Student: The target is an MmcQ/YjbR family DNA-binding protein from Phyllobacteriaceae: MMTEEDFRALALSMPQTVEDSHFDVADFRVGGHIFATFRTQDGRAVVKLSPEEQILFREQAEALFTPVPGSWGEKGWTMIALEKIEPDLLRQAMHLAWRSVAPRALL

The starting nanobody, numbered sequentially, is: EVQLVESGGGLVQAGESLRLSCAASGSPQSPFFMGWYRQPPGKQREGVAAIWVPAYKPYAESVKGRFAISKANAKNTVYLQMNSLRPEDTAVYYCKVEVAATKYWGQGTQVTVSS

This is the structural model for those sequences.
């Protein structure tokens, strides 16, 4: 079981990541691009996967990875069941999300 | 360079409505965040409503059910429909837009609600 603070710490562990927030939603950015968000009100954790990555993670564990409703989910934005996910799997998803938007110099 | 044009403020009586608009121009990319903040007299600026990726549309608790935010994507324009206005909604309202790594603020428009 992973908490909001665990999610936040993992996101910030990615190179050159900064946190910003609007209302009760935190976002995590590298190079000015968001790769993860967390909404405190309902505990909604989201990472930015590619559509292909989203499919692969859902094949492994459909209950842990739910596409965001609508066109954003079709683009790969994926809700994470923090209360169920193991730390290593979340780390894998978070790292892929970070890589999807990271500047080439950091790869 | 992004330019913001705010409009729609003014003086109204309690219970009336106003519609604020903020048009963002000068960017080839659509903003990923467009929102409204307000600064009441003698208080700190506070968030009112926003539209941001991925599909978040948050509202301040004090305006839920009365205010509605919407966006015209073709115009890069965000609107704030303010219904059932109260004297405590009196503030300077600011548009905020984020494009890539840059945050832009409007000049602010005064909304005054008399009892």

Tutor: Every structure and binding effect here, however plausible, is computed rather than measured.

Student: The first trial is Val53Phe+Lys103Asp. The binder's Val53, in CDR2, rests against target Trp72, and its Lys103, in CDR3, forms a salt bridge with target Asp20. Is the variant predicted to bind better, worse or the same?

Tutor: Far worse, with no reliable pose. Aspartate may repel the acid that lysine attracted, though the two edits can't be separated.

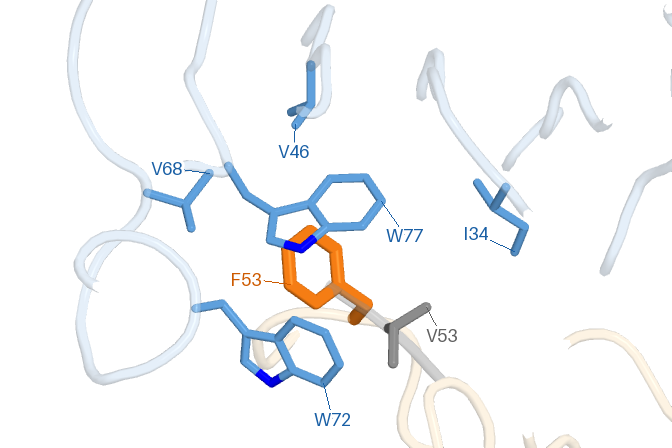
Val53Phe near target Trp72 and Trp77, with the old side chain gray, the new orange and target residues blue. Here and below, any dashes link polar atoms that lie close in one sampled model; a bond that most other predictions lack is treated as absent in the text.

Student: Both alanines in Ala100Glu+Ala101Ser sit in CDR3 and only graze target Gly32. Could these edits cost the binder some grip?

Tutor: No, the predicted grip stays about the same. Both new residues merely brush the target around Gly32, suggesting a tolerant edge, while binder Val53 also reaches target Trp77.

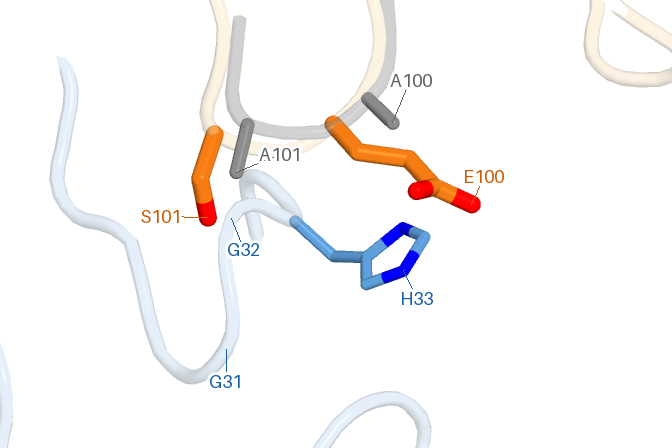
Ala100Glu and Ala101Ser beside target Gly31, Gly32 and His33.

Student: Val53 contacts target Trp72. The binder's Glu98, in CDR3, lies near target Asp20, hydrogen-bonds to His22 and pairs with Arg29. True or false: Val53Leu+Glu98Tyr strengthens binding.

Tutor: False; predicted binding gets far weaker, and no convincing pose emerges. Tyrosine cannot form the salt bridge, which may outweigh removing a like charge near Asp20.

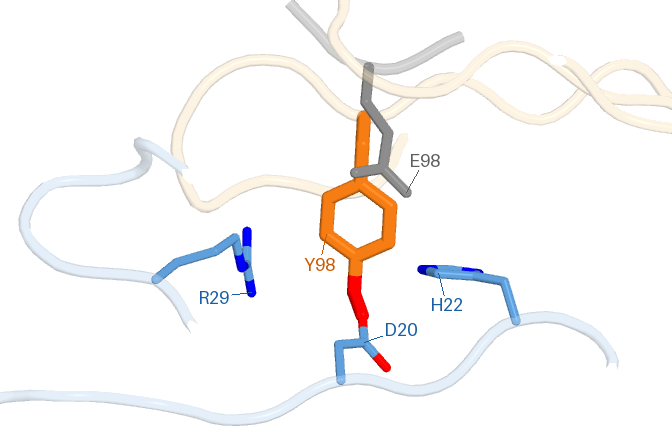
Glu98Tyr with target Asp20, His22 and Arg29.

Student: Next is Phe33Ser+Pro54Leu. Phe33, in CDR1, leans on target His22. Pro54, in CDR2, packs against target Trp72 and Trp77, its backbone hydrogen-bonding to Arg44. How does this compare with the running best?

Tutor: It is predicted to be worse, with an uncertain pose. Losing either the aromatic surface or proline's rigidity could be responsible.

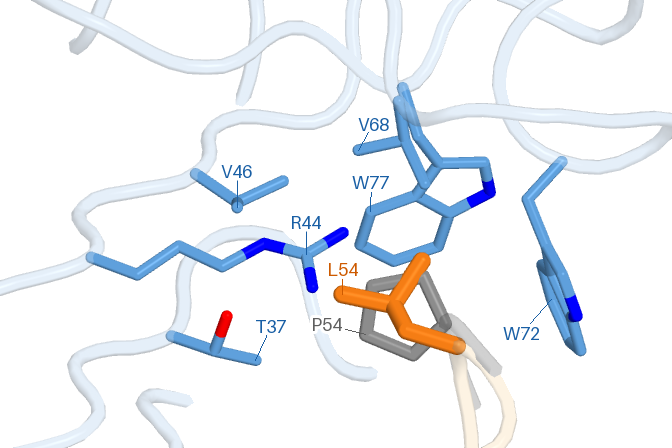
Pro54Leu among target Arg44, Trp72 and Trp77.

Student: In CDR2, Trp52 covers target Ser21, His22 and Val25, and Ala55 touches Trp72. Could Trp52Tyr+Ala55Thr loosen the grip?

Tutor: No, the modelled grip is much as before. Tyrosine loses target Ser21 but hydrogen-bonds to Asp27, perhaps an even trade, and threonine keeps the Trp72 contact.

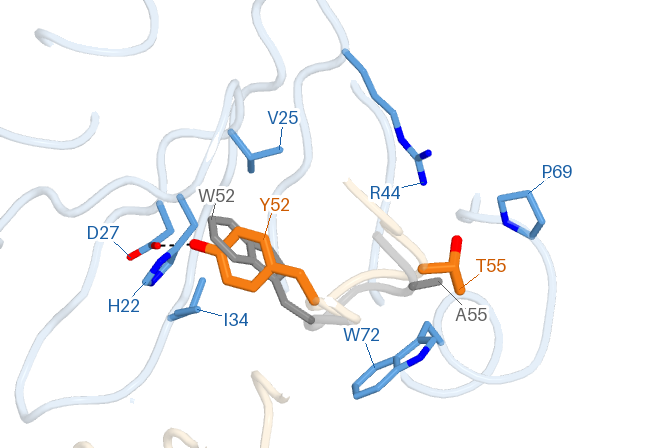
Trp52Tyr and Ala55Thr with target His22, Val25, Asp27 and Trp72.

Student: Pro54 sits against the target's two tryptophans, while Lys96, in CDR3, just brushes target His22. True or false: Pro54Val+Lys96Gln improves binding.

Tutor: False; binding is predicted to weaken, with no dependable pose. Both variants lacking this proline lose ground, so it may shape the loop, though neither isolates it.

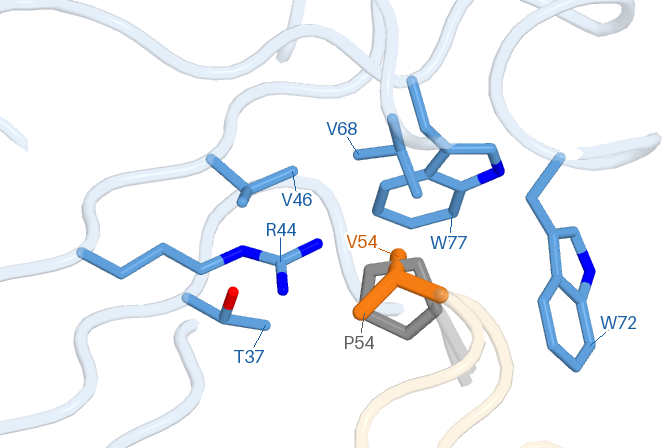
Pro54Val near target Arg44, Trp72 and Trp77.

Student: Tyr56, in CDR2, lies against target Val25, Thr37, Arg39 and Arg44, hydrogen-bonding to Thr37. Ala100 grazes target Gly32. Is Tyr56Gln+Ala100Thr better, worse or the same?

Tutor: About the same, by prediction. Glutamine finds no steady partner, threonine stays peripheral, and Val53 picks up target Trp77. Tyrosine's many contacts may be worth less than they appear.

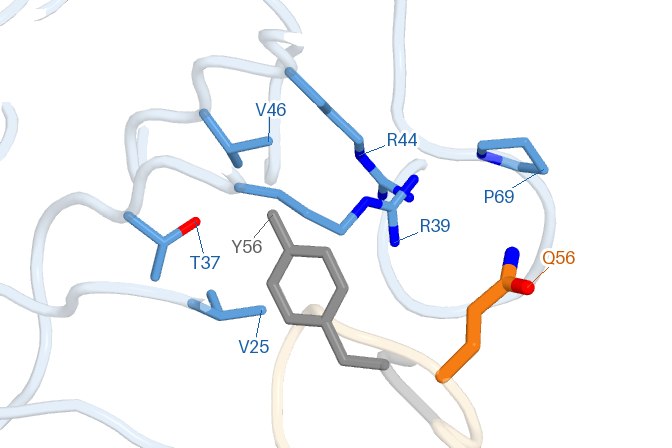
Tyr56Gln with target Val25, Thr37, Arg39 and Arg44.

Student: Trp52Phe+Ala101Ser changes the ring over target Ser21, His22 and Val25 and the alanine beside Gly32. Could it cost some grip?

Tutor: No, the predicted grip tightens greatly, and this becomes the running best. Phe52 keeps target His22 and Val25, Ser101 only skims Gly32, and Glu98 now packs against His22. A compact ring without tyrosine's hydroxyl may fit better, but the contacts hardly explain so large a gain, and neither edit is tested alone.

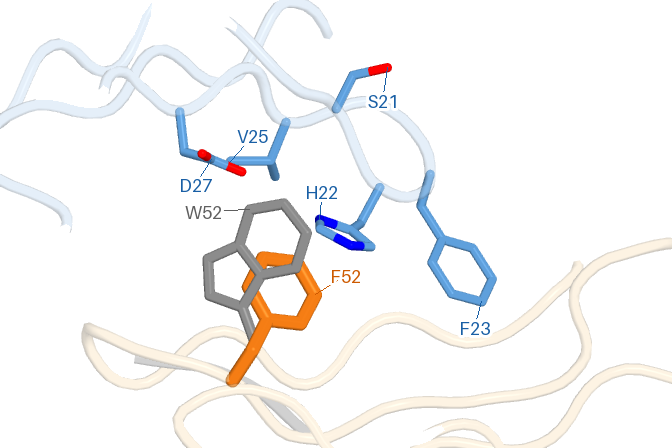
Trp52Phe near target Ser21, His22 and Val25.

Student: With those edits carried forward, Val53 still touches target Trp72, and Ala100 brushes Arg29 and Gly32. True or false: Val53Phe+Ala100Glu strengthens binding.

Tutor: False; predicted binding falls sharply, and the pose is unreliable. Glutamate was tolerated earlier, so phenylalanine may crowd this version of the loop, but that is only an inference.

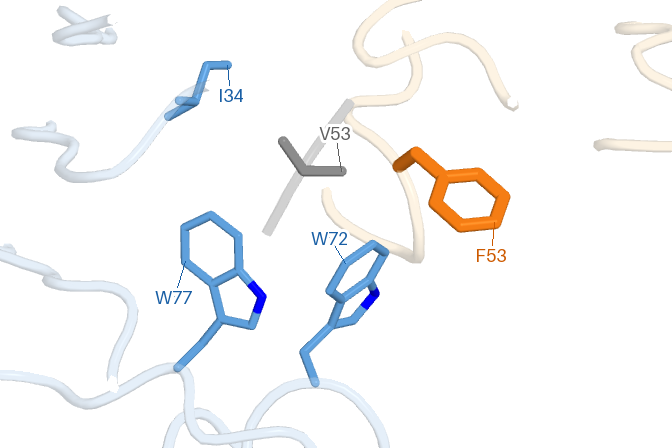
Val53Phe, laid onto the earlier design's pose, near target Ile34, Trp72 and Trp77.

Student: Pro54 now contacts target Thr37, Trp72 and Trp77, and Tyr56 still spans Val25, Thr37, Arg39 and Arg44. Is Pro54Phe+Tyr56Trp better or worse than the running best, or level?

Tutor: Far worse in the prediction, which settles on no clear pose. Two enlarged side chains may overfill this patch, and proline's constraint is gone again.

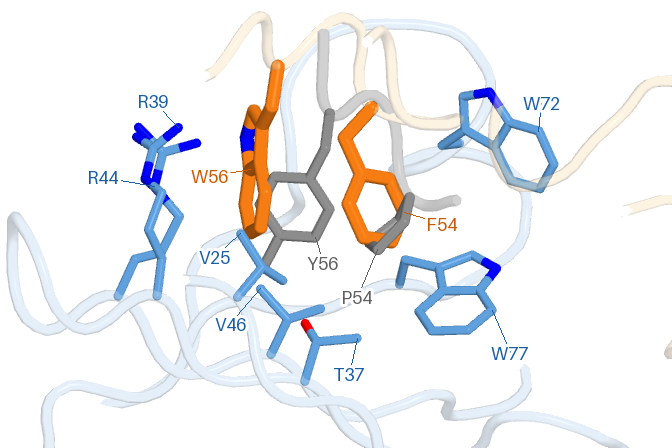
Pro54Phe and Tyr56Trp among target Thr37, Arg44, Trp72 and Trp77.

Student: In CDR1, Phe32 packs against target Arg29 and Ile34, and Phe33 against His22. Could Phe32Trp+Phe33Ile weaken the hold?

Tutor: Yes, the predicted hold loosens greatly, with no trustworthy pose. Tryptophan may be too large, or branched isoleucine a poor substitute for a flat ring.

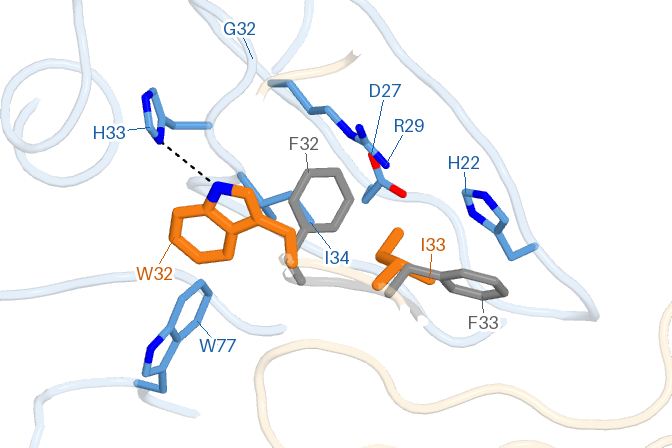
Phe32Trp and Phe33Ile near target His22, Arg29 and Ile34.

Student: Tyr56 lies by target Arg39 and Arg44, and Pro58, also in CDR2, rests on target Phe23. True or false: Tyr56Arg+Pro58Val improves binding.

Tutor: False; computed binding is far weaker, without a credible pose. Another arginine would probably repel the target's pair, and valine may also unsettle the loop.

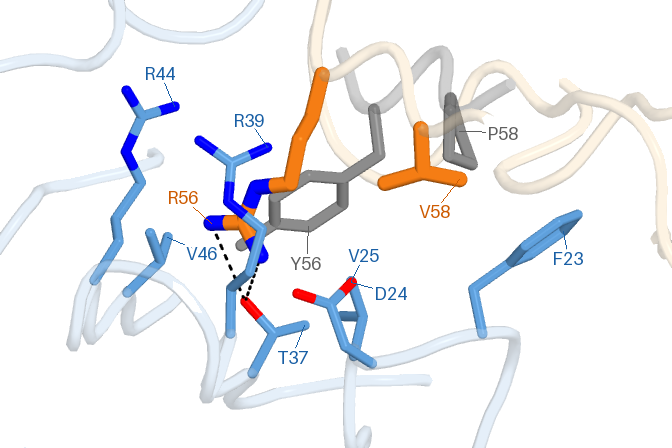
Tyr56Arg and Pro58Val with target Phe23, Arg39 and Arg44.

Student: Ala50, in CDR2, touches target Phe23, and Phe52 covers His22 and Val25. Where does Ala50Val+Phe52Trp stand against the running best?

Tutor: Far below it in predicted binding, with the pose unresolved. That fits a preference for phenylalanine at 52, although valine might also crowd target Phe23.

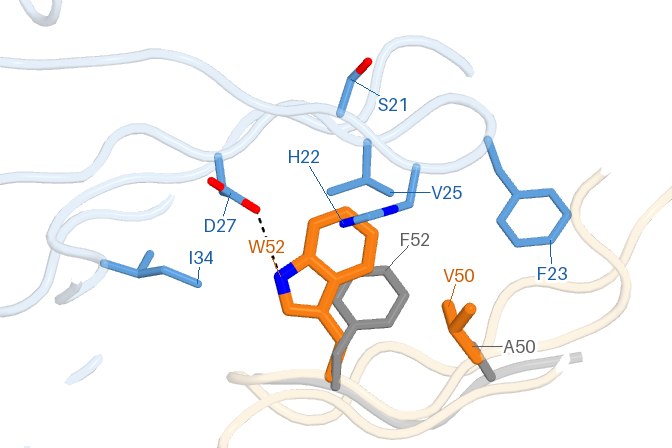
Ala50Val and Phe52Trp beside target His22, Phe23 and Val25.

Student: Val53Met+Tyr56Gly replaces the valine on target Trp72 and the tyrosine spanning Val25, Thr37, Arg39 and Arg44. Could it cost some grip?

Tutor: Yes, the modelled grip loosens. Methionine keeps Trp72, but glycine scarcely reaches Arg39, and binder Ala55 leaves Trp72. Binder Phe33 and Tyr37 gain target Phe23, and Phe52 gains Asp27, apparently without compensating. Glycine may leave the loop too flexible.

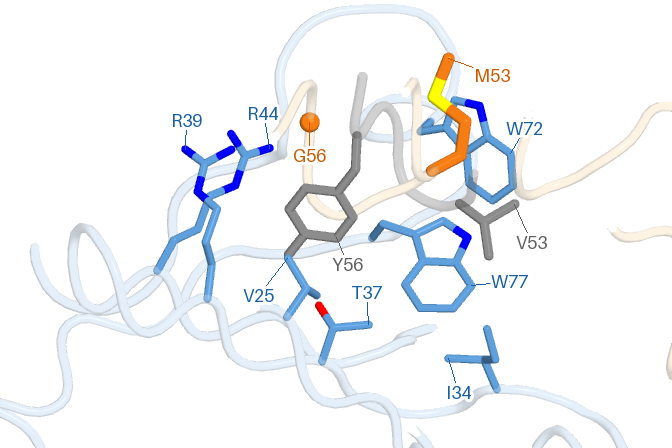
Val53Met and Tyr56Gly with target Arg39, Arg44 and Trp72.

Student: Val53Phe+Tyr56Asn replaces the same residues, with those same starting contacts. True or false: it strengthens binding.

Tutor: True, predicted binding improves, giving a new running best. Phe53 lies on target Trp72, while Asn56 touches Val25 and hydrogen-bonds to Arg39 and Arg44. Binder Phe32 gains target His22, and Phe33 and framework Tyr37 gain Phe23, though Glu98 stops packing on His22. Asparagine's neutral amide suits the arginines. Since Val53Phe fared badly in both variants retaining Tyr56, the smaller neighbour may let its ring settle.

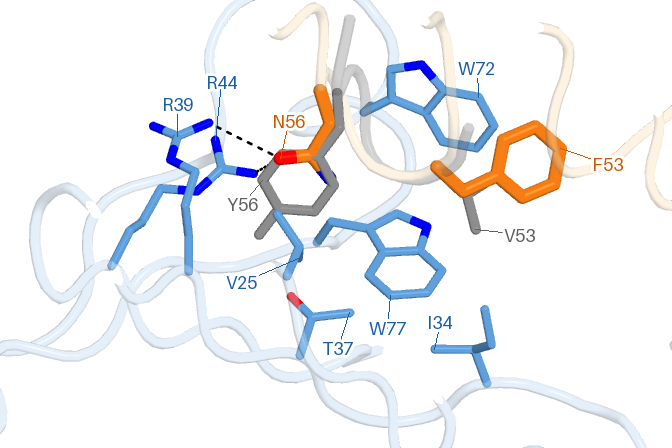
Val53Phe and Tyr56Asn with target Val25, Arg39, Arg44 and Trp72.

Student: On that new design, Glu98 still bonds to target His22 and Arg29, and Ala100 has no steady contact. Is Glu98Ile+Ala100Glu better, worse or the same?

Tutor: Far worse, as modelled, with no firm pose. Isoleucine can make neither polar bond, and a glutamate two positions along apparently cannot stand in.

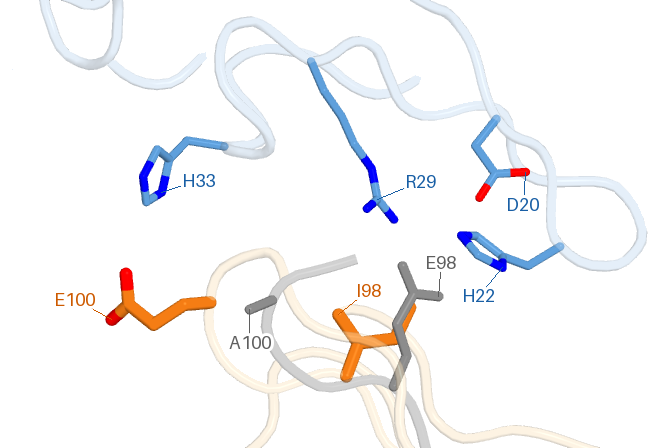
Glu98Ile and Ala100Glu near target Asp20, His22, Arg29 and His33.

Student: Phe32 now packs against target His22 and Ile34, and Pro58 against Phe23. Could Phe32Leu+Pro58Ser loosen the grip?

Tutor: Yes, the predicted grip is far looser. Leucine only grazes target Arg29 and Ile34, and binder Ser101 loses a hydrogen bond to Arg29. Ser58 keeps Phe23 and bonds to Asp24, and Phe53 reaches target Ile34 and Trp77, but these gains seemingly cannot offset losing the aromatic ring or proline's stiffness.

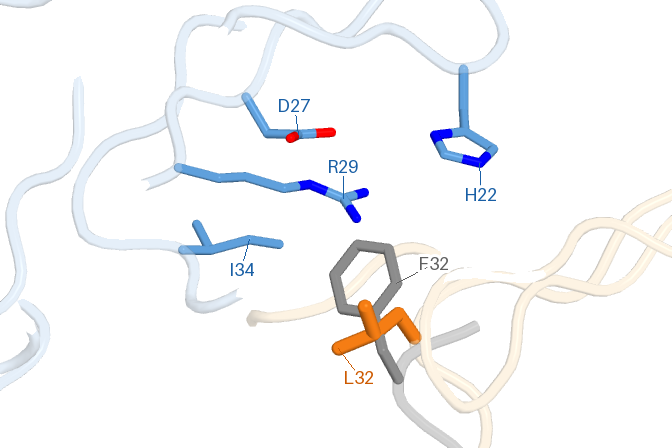
Phe32Leu with target His22, Arg29 and Ile34.

Student: Ala55 lightly touches several target residues, including Pro69 and Trp72, and Asn56 bonds to Arg39 and Arg44. True or false: Ala55Gly+Asn56Ser strengthens binding.

Tutor: False; predicted binding drops steeply, and no pose is convincing. Serine may be too short to bridge the arginines, and glycine may slacken the loop.

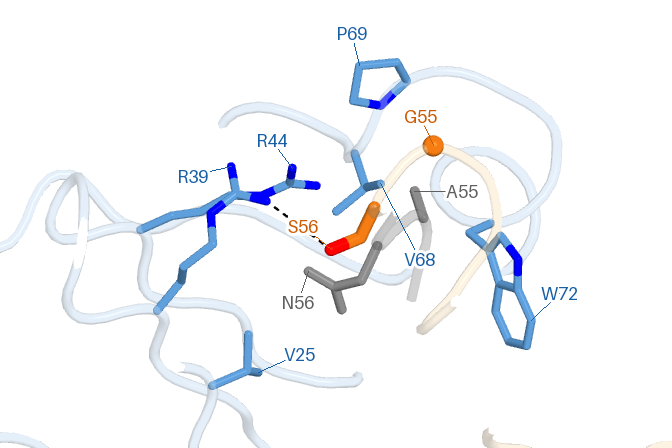
Ala55Gly and Asn56Ser near target Arg39, Arg44 and Trp72.

Student: Ala55Phe+Asn56Asp replaces that same lightly touching alanine and arginine-bonded asparagine. Is it better, worse or the same?

Tutor: Far worse, the prediction says. Asp56 forms a salt bridge with target Arg39, and Glu98 packs on His22 again, but Phe55 finds no steady contact. Binder Pro54 and Ser101 lose their hydrogen bonds to target Arg44 and Arg29, and Phe52 leaves Phe23. The loop may shift, costing more than one charge pair repays.

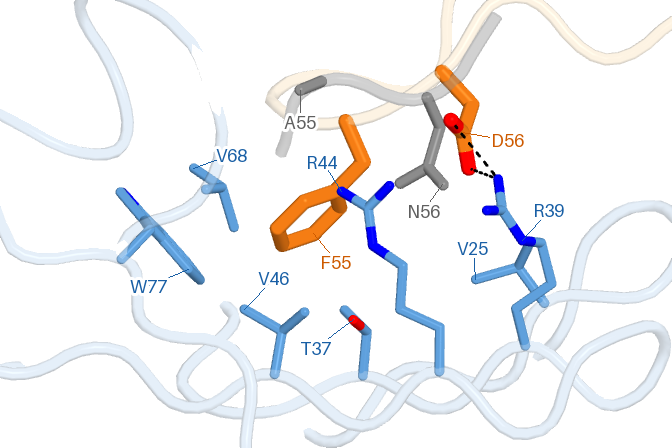
Ala55Phe and Asn56Asp with target Val25, Arg39 and Arg44.

Student: Which design is best overall?

Tutor: The one carrying Trp52Phe+Val53Phe+Tyr56Asn+Ala101Ser. It is predicted to bind far better than the start, with moderate confidence in its interface: EVQLVESGGGLVQAGESLRLSCAASGSPQSPFFMGWYRQPPGKQREGVAAIFFPANKPYAESVKGRFAISKANAKNTVYLQMNSLRPEDTAVYYCKVEVASTKYWGQGTQVTVSS

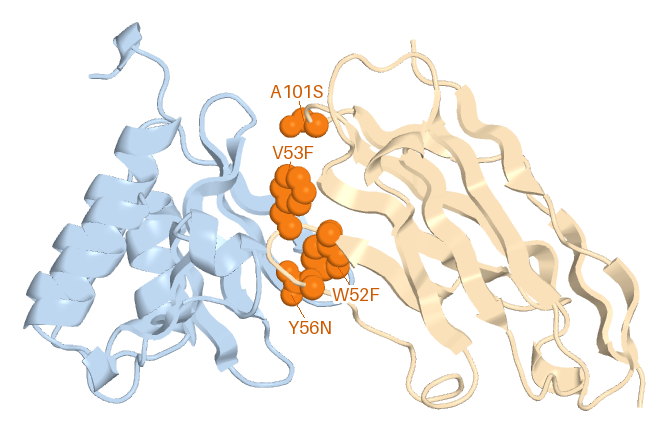
The whole final complex, target pale blue and binder pale orange, with side chains that differ from the start as orange spheres.

Student: What does this target want from a binder?

Tutor: The predictions favor phenylalanines at binder positions 32, 33 and 52, gathered around target His22 and its neighbours Phe23, Val25 and Ile34. Small Ala50, Tyr37 and Pro58 complete the packing on target Phe23. At the target's tryptophans they favor Pro54, with Phe53 when Asn56 accompanies it, offering a neutral hydrogen-bonding group to target Arg39 and Arg44. In CDR3 they favor Glu98 for target His22 and Arg29, Ser101 for Arg29 and the Gly32 backbone, and Lys103 for Asp20.

They disfavor replacing either proline or those CDR1 rings, removing the CDR3 salt bridges, putting bulk at 50 or 55, and using glycine, tryptophan or a charged residue at 56. Because the edits come in pairs, these preferences are inferences about individual positions.